Designing a minibinder for a protein arginine phosphatase

How can a small helical protein hold on to a surface where aromatic rings and oily side chains lie among polar and charged groups? Covering nonpolar surface is generally favorable, but polar groups pay a price when they lose their water. This is the problem posed by a site on the low molecular weight protein arginine phosphatase of Candidatus Epulonipiscium sp. All structures and binding outcomes here are computed, not measured.

The target sequence: MMRKILFVCTGNTCRSPMAQALAQHEFEKIDNQVEFFSRGLAVFAPSPPSKNALLIMQQYELDISYHQATQIQEEDIQVADLVLTMTREHKQYLTHHYPQWEYKVFTLKEYVEQEELDILDPFGGSLQTYQECAKDLQKQIILLSQKIK

The starting binder, 70 residues long: QMVDIIWELTPILFAAAKEGLPKSDIKELKEIVEELAKEGNYKSMLMQMLEFLDRLEEKADEEEEEEEDQ

A model of the two together, with the target as the first chain:
């Protein structure tokens, strides 16, 4: 039974904290007790989520202000039952340096069997760009909740 | 390979986060990362490294200004 899922993006301030919050919310709605957490590939100091990520999550009635960007460590991969990256590039980076964990590392879209494999990076974009990213993430997370019962 | 270079840069940047770096070393690392970012692969990670190095440089400049004011 799957218990713990890790989302990964580059900075852990935009896509992966939004994915974490959306996933925790969606799985709570169906009484599925999977725990979600998130990490970044290039995080050299803790920082809060981006302003637009905070604002968009508020539109979903989710508060992610508690989140601090955190660099991924091998221990995070070890404890996760499944690792879901936002892009193929993230996946390639992790599997290149951690080939022993390749069997549990997928892009989110790959795992839910979508043809497009990347969640577009909203960084530097408008609030509308973040809205589109969150909408895409929510779609994939609903599919994830249907696949993991 | 770019993925290996990024892997080797990561602990250098972590050490810099803990101990700081001389301004000349910060500038040298920024030039290296900027040149790598032109190649296209792993650009988001390299931009995060550059953003961090920019913050380190800014912090070093502020510390110099405070010492001169004292």
């Amino acid at each position: 039974m799957m218990r713990k899922i890790l989302f990964v993006c580059t900075g852990n301030t935009c896509r992966s904290p939004m994915a974490q919050a959306l996933a925790q919310h969606e799985f709570e709605k169906i009484d599925n007790q999977v725990e979600f957490f998130s990490r970044g590939l290039a995080v050299f100091a803790p920082s809060p989520p981006s302003k637009n990520a905070l604002l968009i999550m508020q539109q979903y009635e989710l508060d992610i202000s508690y989140h601090q960007a955190t660099q991924i460590q091998e221990e995070d991969i070890q404890v996760a039952d499944l690792v879901l990256t936002m892009t193929r590039e993230h996946k390639q980076y992790l599997t290149h340096h951690y080939p022993q964990w390749e069997y549990k590392v997928f892009t989110l879209k790959e795992y839910v069997e979508q043809e497009e494999l990347d969640i577009l990076d909203p960084f530097g974009g408008s609030l509308q760009t973040y809205q589109e990213c969150a909408k895409d993430l929510q779609k994939q997370i609903i599919l994830l909740s249907q696949k993991i019962k | 390979q770019m993925v290996d270079i990024i892997w080797e840069l990561t602990p250098i940047l972590f050490a810099a986060a803990k101990e700081g770096l001389p301004k000349s070393d910060i500038k040298e690392l920024k030039e290296i990362v900027e040149e790598l970012a032109k190649e296209g692969n792993y650009k988001s990670m390299l931009m995060q490294m550059l953003e961090f190095l920019d913050r380190l440089e800014e912090k070093a400049d502020e510390e110099e200004e405070e010492e001169e004011d004292q």

At the start, the binder's first helix lies against the target's Tyr93, His96, His97 and Tyr98 and reaches its Phe44 and Gln71. A binder loop meets target Glu89 and Tyr93, while the third helix covers target loops bearing Thr10, Leu41, Ala42 and Phe44.

Round 1. Would Gln48Glu, in the binder's third helix, be expected to weaken binding?

Result: No, comparable binding is predicted. Gln48 rests against target Ala42, whereas the similarly sized but charged glutamate rests against target Thr10. The exchange appears neutral, and the starting design stays.

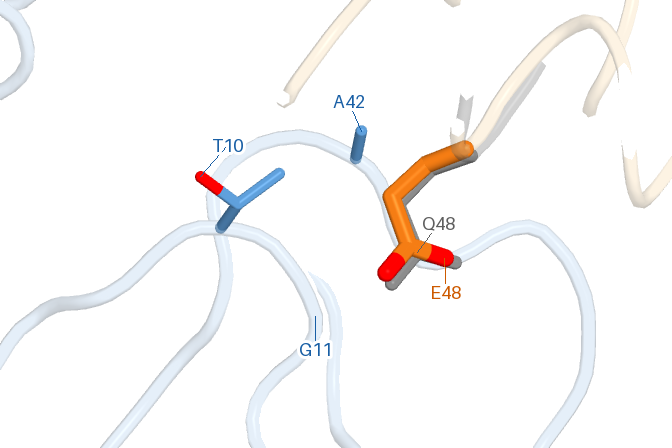
Gln48Glu, with the old side chain gray, the new one orange, and target Thr10, Gly11 and Ala42 blue. The close-ups each come from a single predicted structure, whose polar contacts are dashed; the text goes by what most predictions agree on, which may be fewer bonds.

Round 2. Does Leu13Phe, in the binder's first helix, give the target a stronger predicted partner?

Result: Yes, a stronger partner is predicted, and the change is kept. Both side chains contact target Phe44, and binder Glu51 now also meets target Phe123. Pairing aromatic rings may help in this design, though the new contact elsewhere could also contribute.

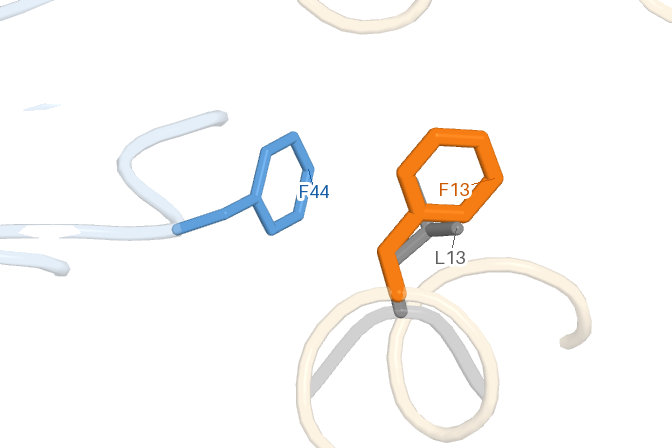
Leu13Phe beside target Phe44.

Round 3. Would Val3Glu, early in the first helix, tighten or loosen the modelled grip?

Result: Loosen it greatly, by prediction, so valine stays. Val3 lies against target Tyr93 and His96 and makes a backbone hydrogen bond to His97. This variant cannot be placed reliably on the target, leaving no contacts to explain the loss.

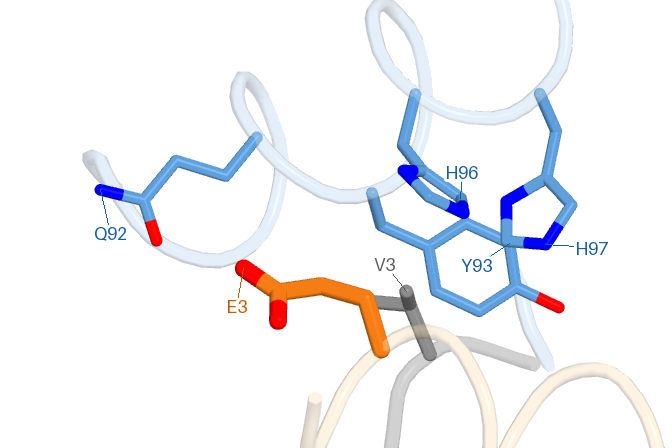
Val3Glu with target Gln92, Tyr93, His96 and His97.

Round 4. Would Phe13Asn make the binder better?

Result: Probably not; it looks far worse and is dropped. Phe13 leans on target Phe44, but with asparagine no dependable complex emerges. A small polar amide is presumably a poor cover for that oily ring.

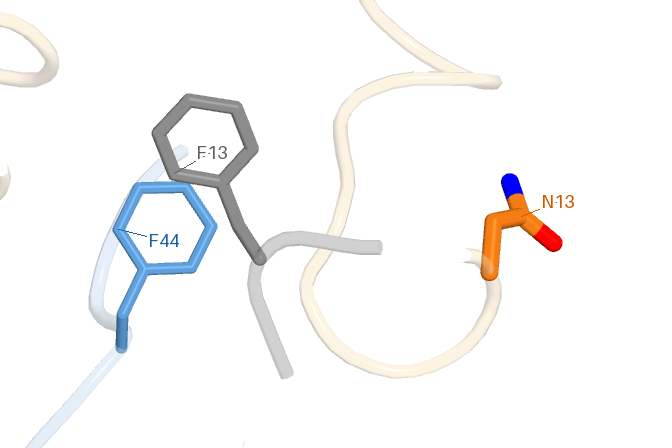
Phe13Asn, laid onto the earlier design's pose, beside target Phe44.

Round 5. How does Val3Phe compare with the best design so far?

Result: It probably underperforms by a wide margin and is set aside. Phenylalanine keeps the contact with target His96 and the backbone bond to His97, but trades Tyr93 for Gln92. Binder Phe14 also loses target Phe44, suggesting that the bulky ring shifts the helix.

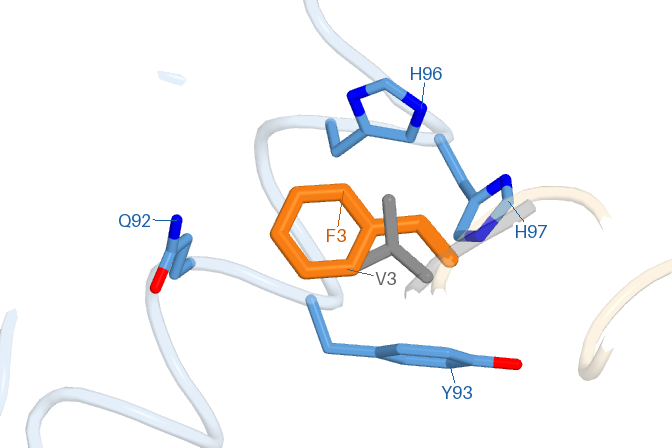
Val3Phe with target Gln92, Tyr93, His96 and His97.

Round 6. What would you expect from Val3Leu?

Result: Much weaker binding is predicted, so valine again stays. Leucine touches target Gln92, Tyr93 and His96, but the backbone bond to His97 disappears. Binder Tyr42 loses target Tyr93, while binder Ser44 gains a hydrogen bond to target Asp121. Extra hydrophobic bulk here seems to disturb how the binder sits.

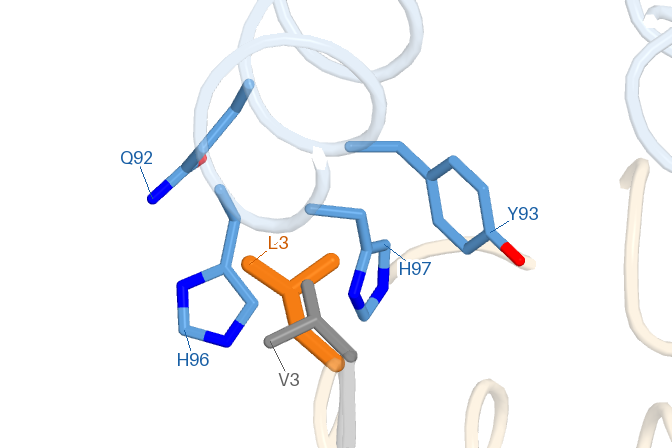
Val3Leu with target Gln92, Tyr93, His96 and His97.

Round 7. Would Phe14His, in the first helix, be expected to weaken binding?

Result: No; better binding is predicted, and the change is carried forward. Histidine meets target Phe44 and Gln71, as phenylalanine does. A smaller, polar ring may better suit a spot shared by an aromatic ring and an amide. The gain comes even though binder Gln48 loses target Thr10 and binder Glu51 eases away from target Phe123.

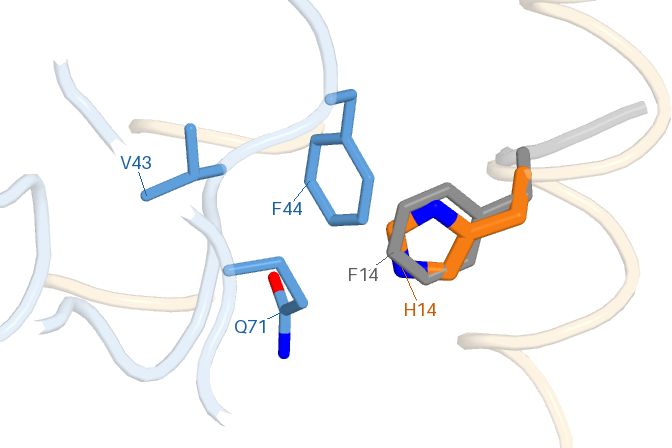
Phe14His with target Val43, Phe44 and Gln71.

Round 8. Does Met49Glu, in the third helix, give the target a stronger predicted partner?

Result: No, a far weaker one is predicted, and methionine stays. Met49 sits against target Phe44, whereas the variant finds no convincing placement. Burying a charge against a nonpolar ring is the likely cost.

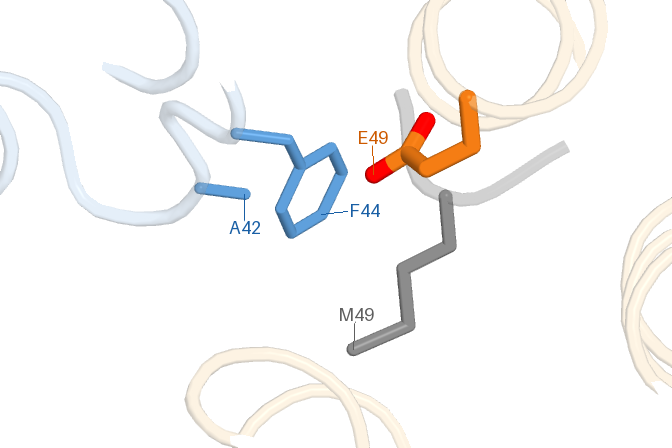
Met49Glu with target Ala42 and Phe44.

Round 9. With binder His14 in place, would Val3Glu tighten or loosen the modelled grip?

Result: Tighten it, by prediction, and the change is kept. Glutamate preserves valine's contacts with target Tyr93, His96 and His97, including the backbone bond, and adds a hydrogen bond to Gln92. Binder Asp4 also settles against target His96. The glutamate's stem plausibly supplies packing while its tip finds a polar partner. Only Phe14His separates this variant from that of round 3, so the outcome depends on that distant change, although the contacts do not show why.

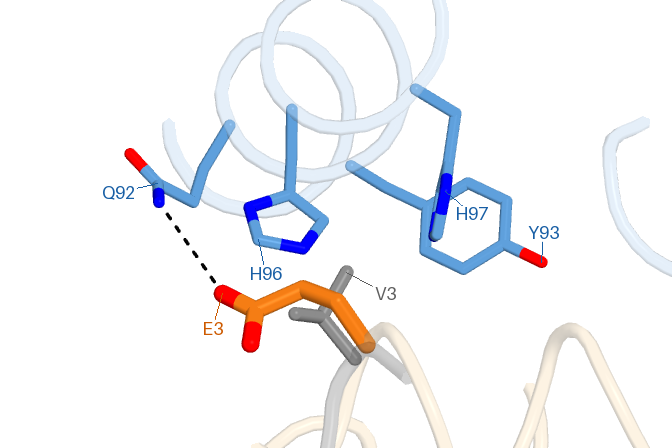
Val3Glu with target Gln92, Tyr93, His96 and His97.

Round 10. Would Phe13Leu, restoring the original residue, make the binder better?

Result: Probably not; it looks unchanged, and Phe13 stays. Leucine still contacts target Phe44. Binder His14 gains a hydrogen bond to the backbone of target Val43, while binder Asp4 loses its packing against target His96. In this setting, either hydrophobic side chain seems sufficient.

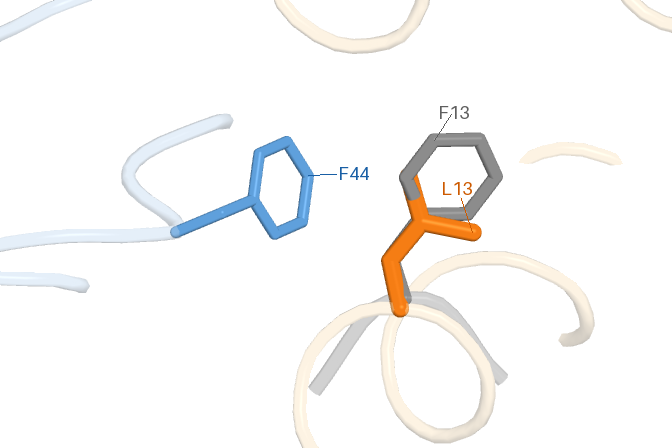
Phe13Leu beside target Phe44.

Round 11. How does Gln1Ser, at the binder's amino terminus, compare with the best design so far?

Result: It probably matches it and is not adopted. Glutamine has no lasting target contact, and serine only grazes target His96. Binder Asp4 loses its packing on that histidine, with little apparent effect.

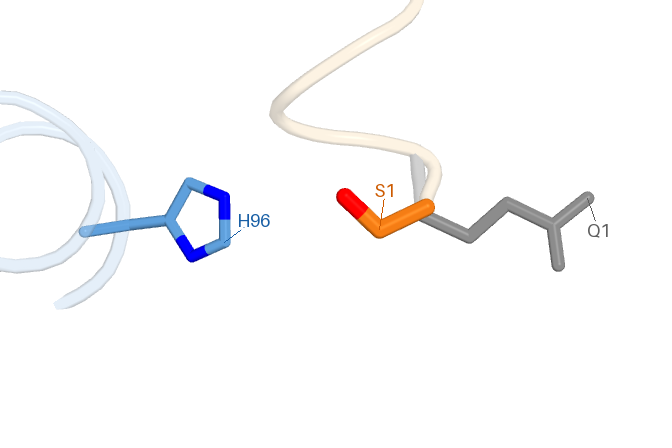
Gln1Ser beside target His96.

Round 12. What would you expect from Thr10Ser in the binder's first helix?

Result: Roughly unchanged binding is expected, so threonine stays. Both residues merely brush target Phe44 and Tyr93, which suggests that threonine's extra methyl group contributes little.

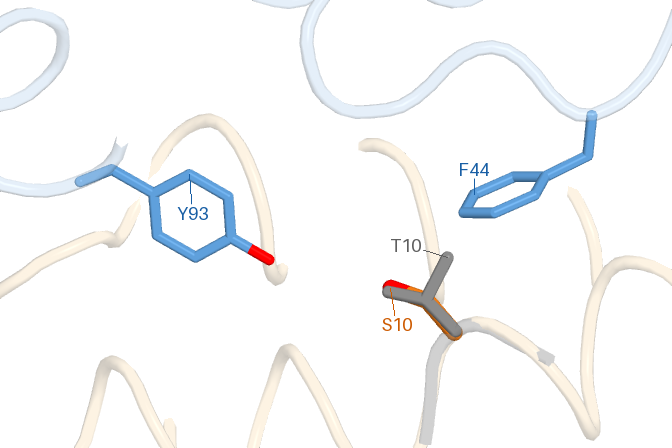
Binder Thr10Ser with target Phe44 and Tyr93.

Round 13. Would Gln48Tyr, in the third helix, be expected to weaken binding?

Result: Yes, much weaker binding is predicted, and glutamine stays. Gln48 lies against target Ala42, but the variant has no trustworthy bound arrangement. Since glutamate is tolerated in round 1, the ring may simply be too large for this space.

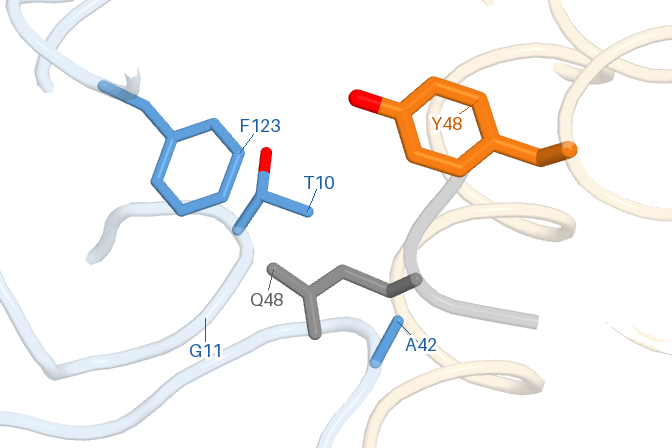
Gln48Tyr, laid onto the earlier design's pose, with target Thr10, Gly11, Ala42 and Phe123.

Round 14. Does Ile6Thr, in the first helix, give the target a stronger predicted partner?

Result: No, a far weaker one is predicted, and the change is dropped. Ile6 presses against target Tyr93, while the variant's position on the target is uncertain. Shorter and more polar, threonine probably covers that ring poorly.

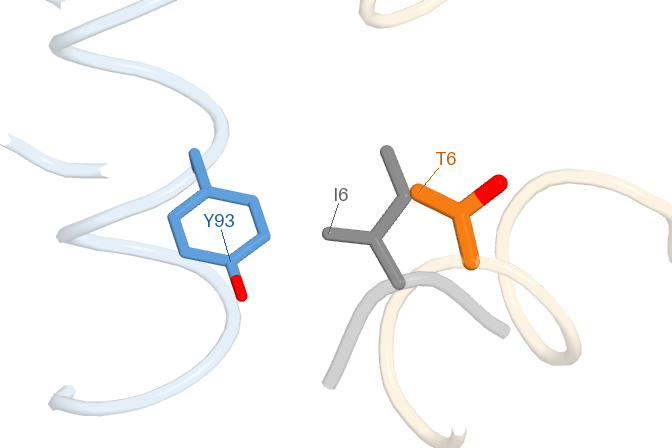
Ile6Thr, laid onto the earlier design's pose, beside target Tyr93.

Round 15. Would Tyr42Leu, in the loop before the third helix, tighten or loosen the modelled grip?

Result: Loosen it, as modelled, so tyrosine stays. Both residues contact target Glu89 and Tyr93 and make a backbone hydrogen bond to Glu89. The contacts do not explain the difference, though a broad, flat ring may fit more closely.

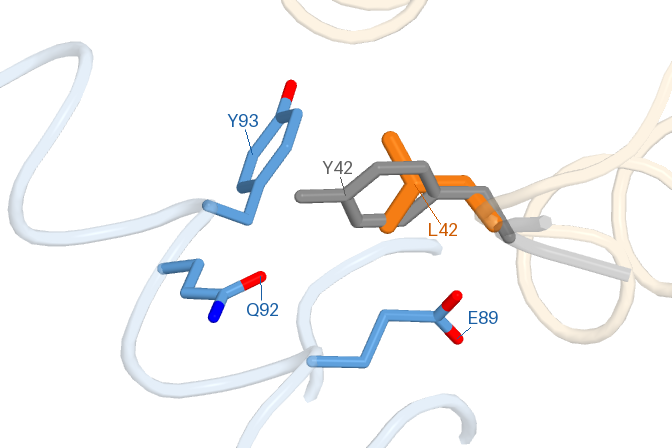
Tyr42Leu with target Glu89, Gln92 and Tyr93.

Round 16. Would Glu51Lys, in the third helix, make the binder better?

Result: Probably not; it looks far worse, and glutamate stays. Glu51 only skims target Phe123, yet the variant yields no reliable complex. So light a contact cannot account for this, and the charge reversal may act at longer range or within the binder itself.

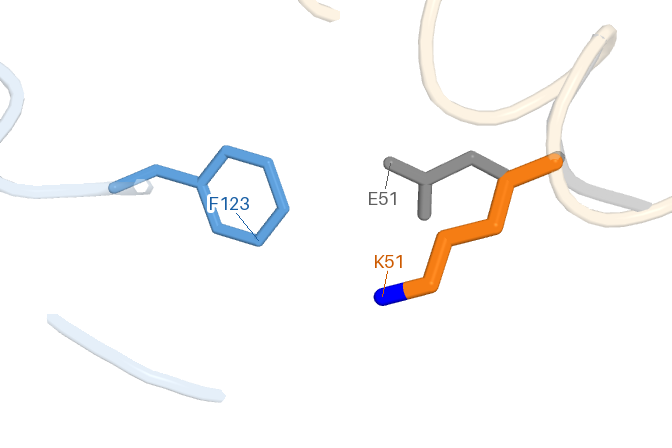
Glu51Lys, laid onto the earlier design's pose, beside target Phe123.

The best design overall carries Val3Glu + Leu13Phe + Phe14His. It is predicted to bind far better than the start, and its interface is modelled with confidence.

Its sequence: QMEDIIWELTPIFHAAAKEGLPKSDIKELKEIVEELAKEGNYKSMLMQMLEFLDRLEEKADEEEEEEEDQ

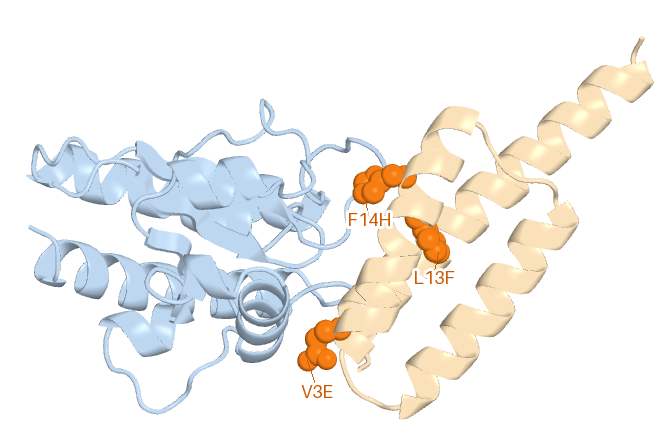
The whole final complex, with the target pale blue, the binder pale orange, and side chains that differ from the start as orange spheres.

What does this target want from a binder? The predictions favor nonpolar cover for its Phe44 and Tyr93. Around target Phe44, that means phenylalanine or leucine at binder position 13 and methionine at 49, with histidine at 14, where the patch borders target Gln71. Around target Tyr93, it means isoleucine at binder position 6 and tyrosine rather than leucine at 42. Binder Trp7, Met45 and Phe52 add packing, and Asp4 and Ser44 add hydrogen bonds, though no round tests them.

At binder position 3, the predictions favor glutamate reaching target Gln92 when binder His14 is present, and valine when position 14 is phenylalanine. Position 48 accepts glutamine or glutamate, and positions 1 and 10 tolerate serine. The predictions disfavor larger hydrophobic residues at 3, tyrosine at 48, lysine in place of glutamate at 51, and polar or charged replacements for the hydrophobic side chains at 6, 13 and 49.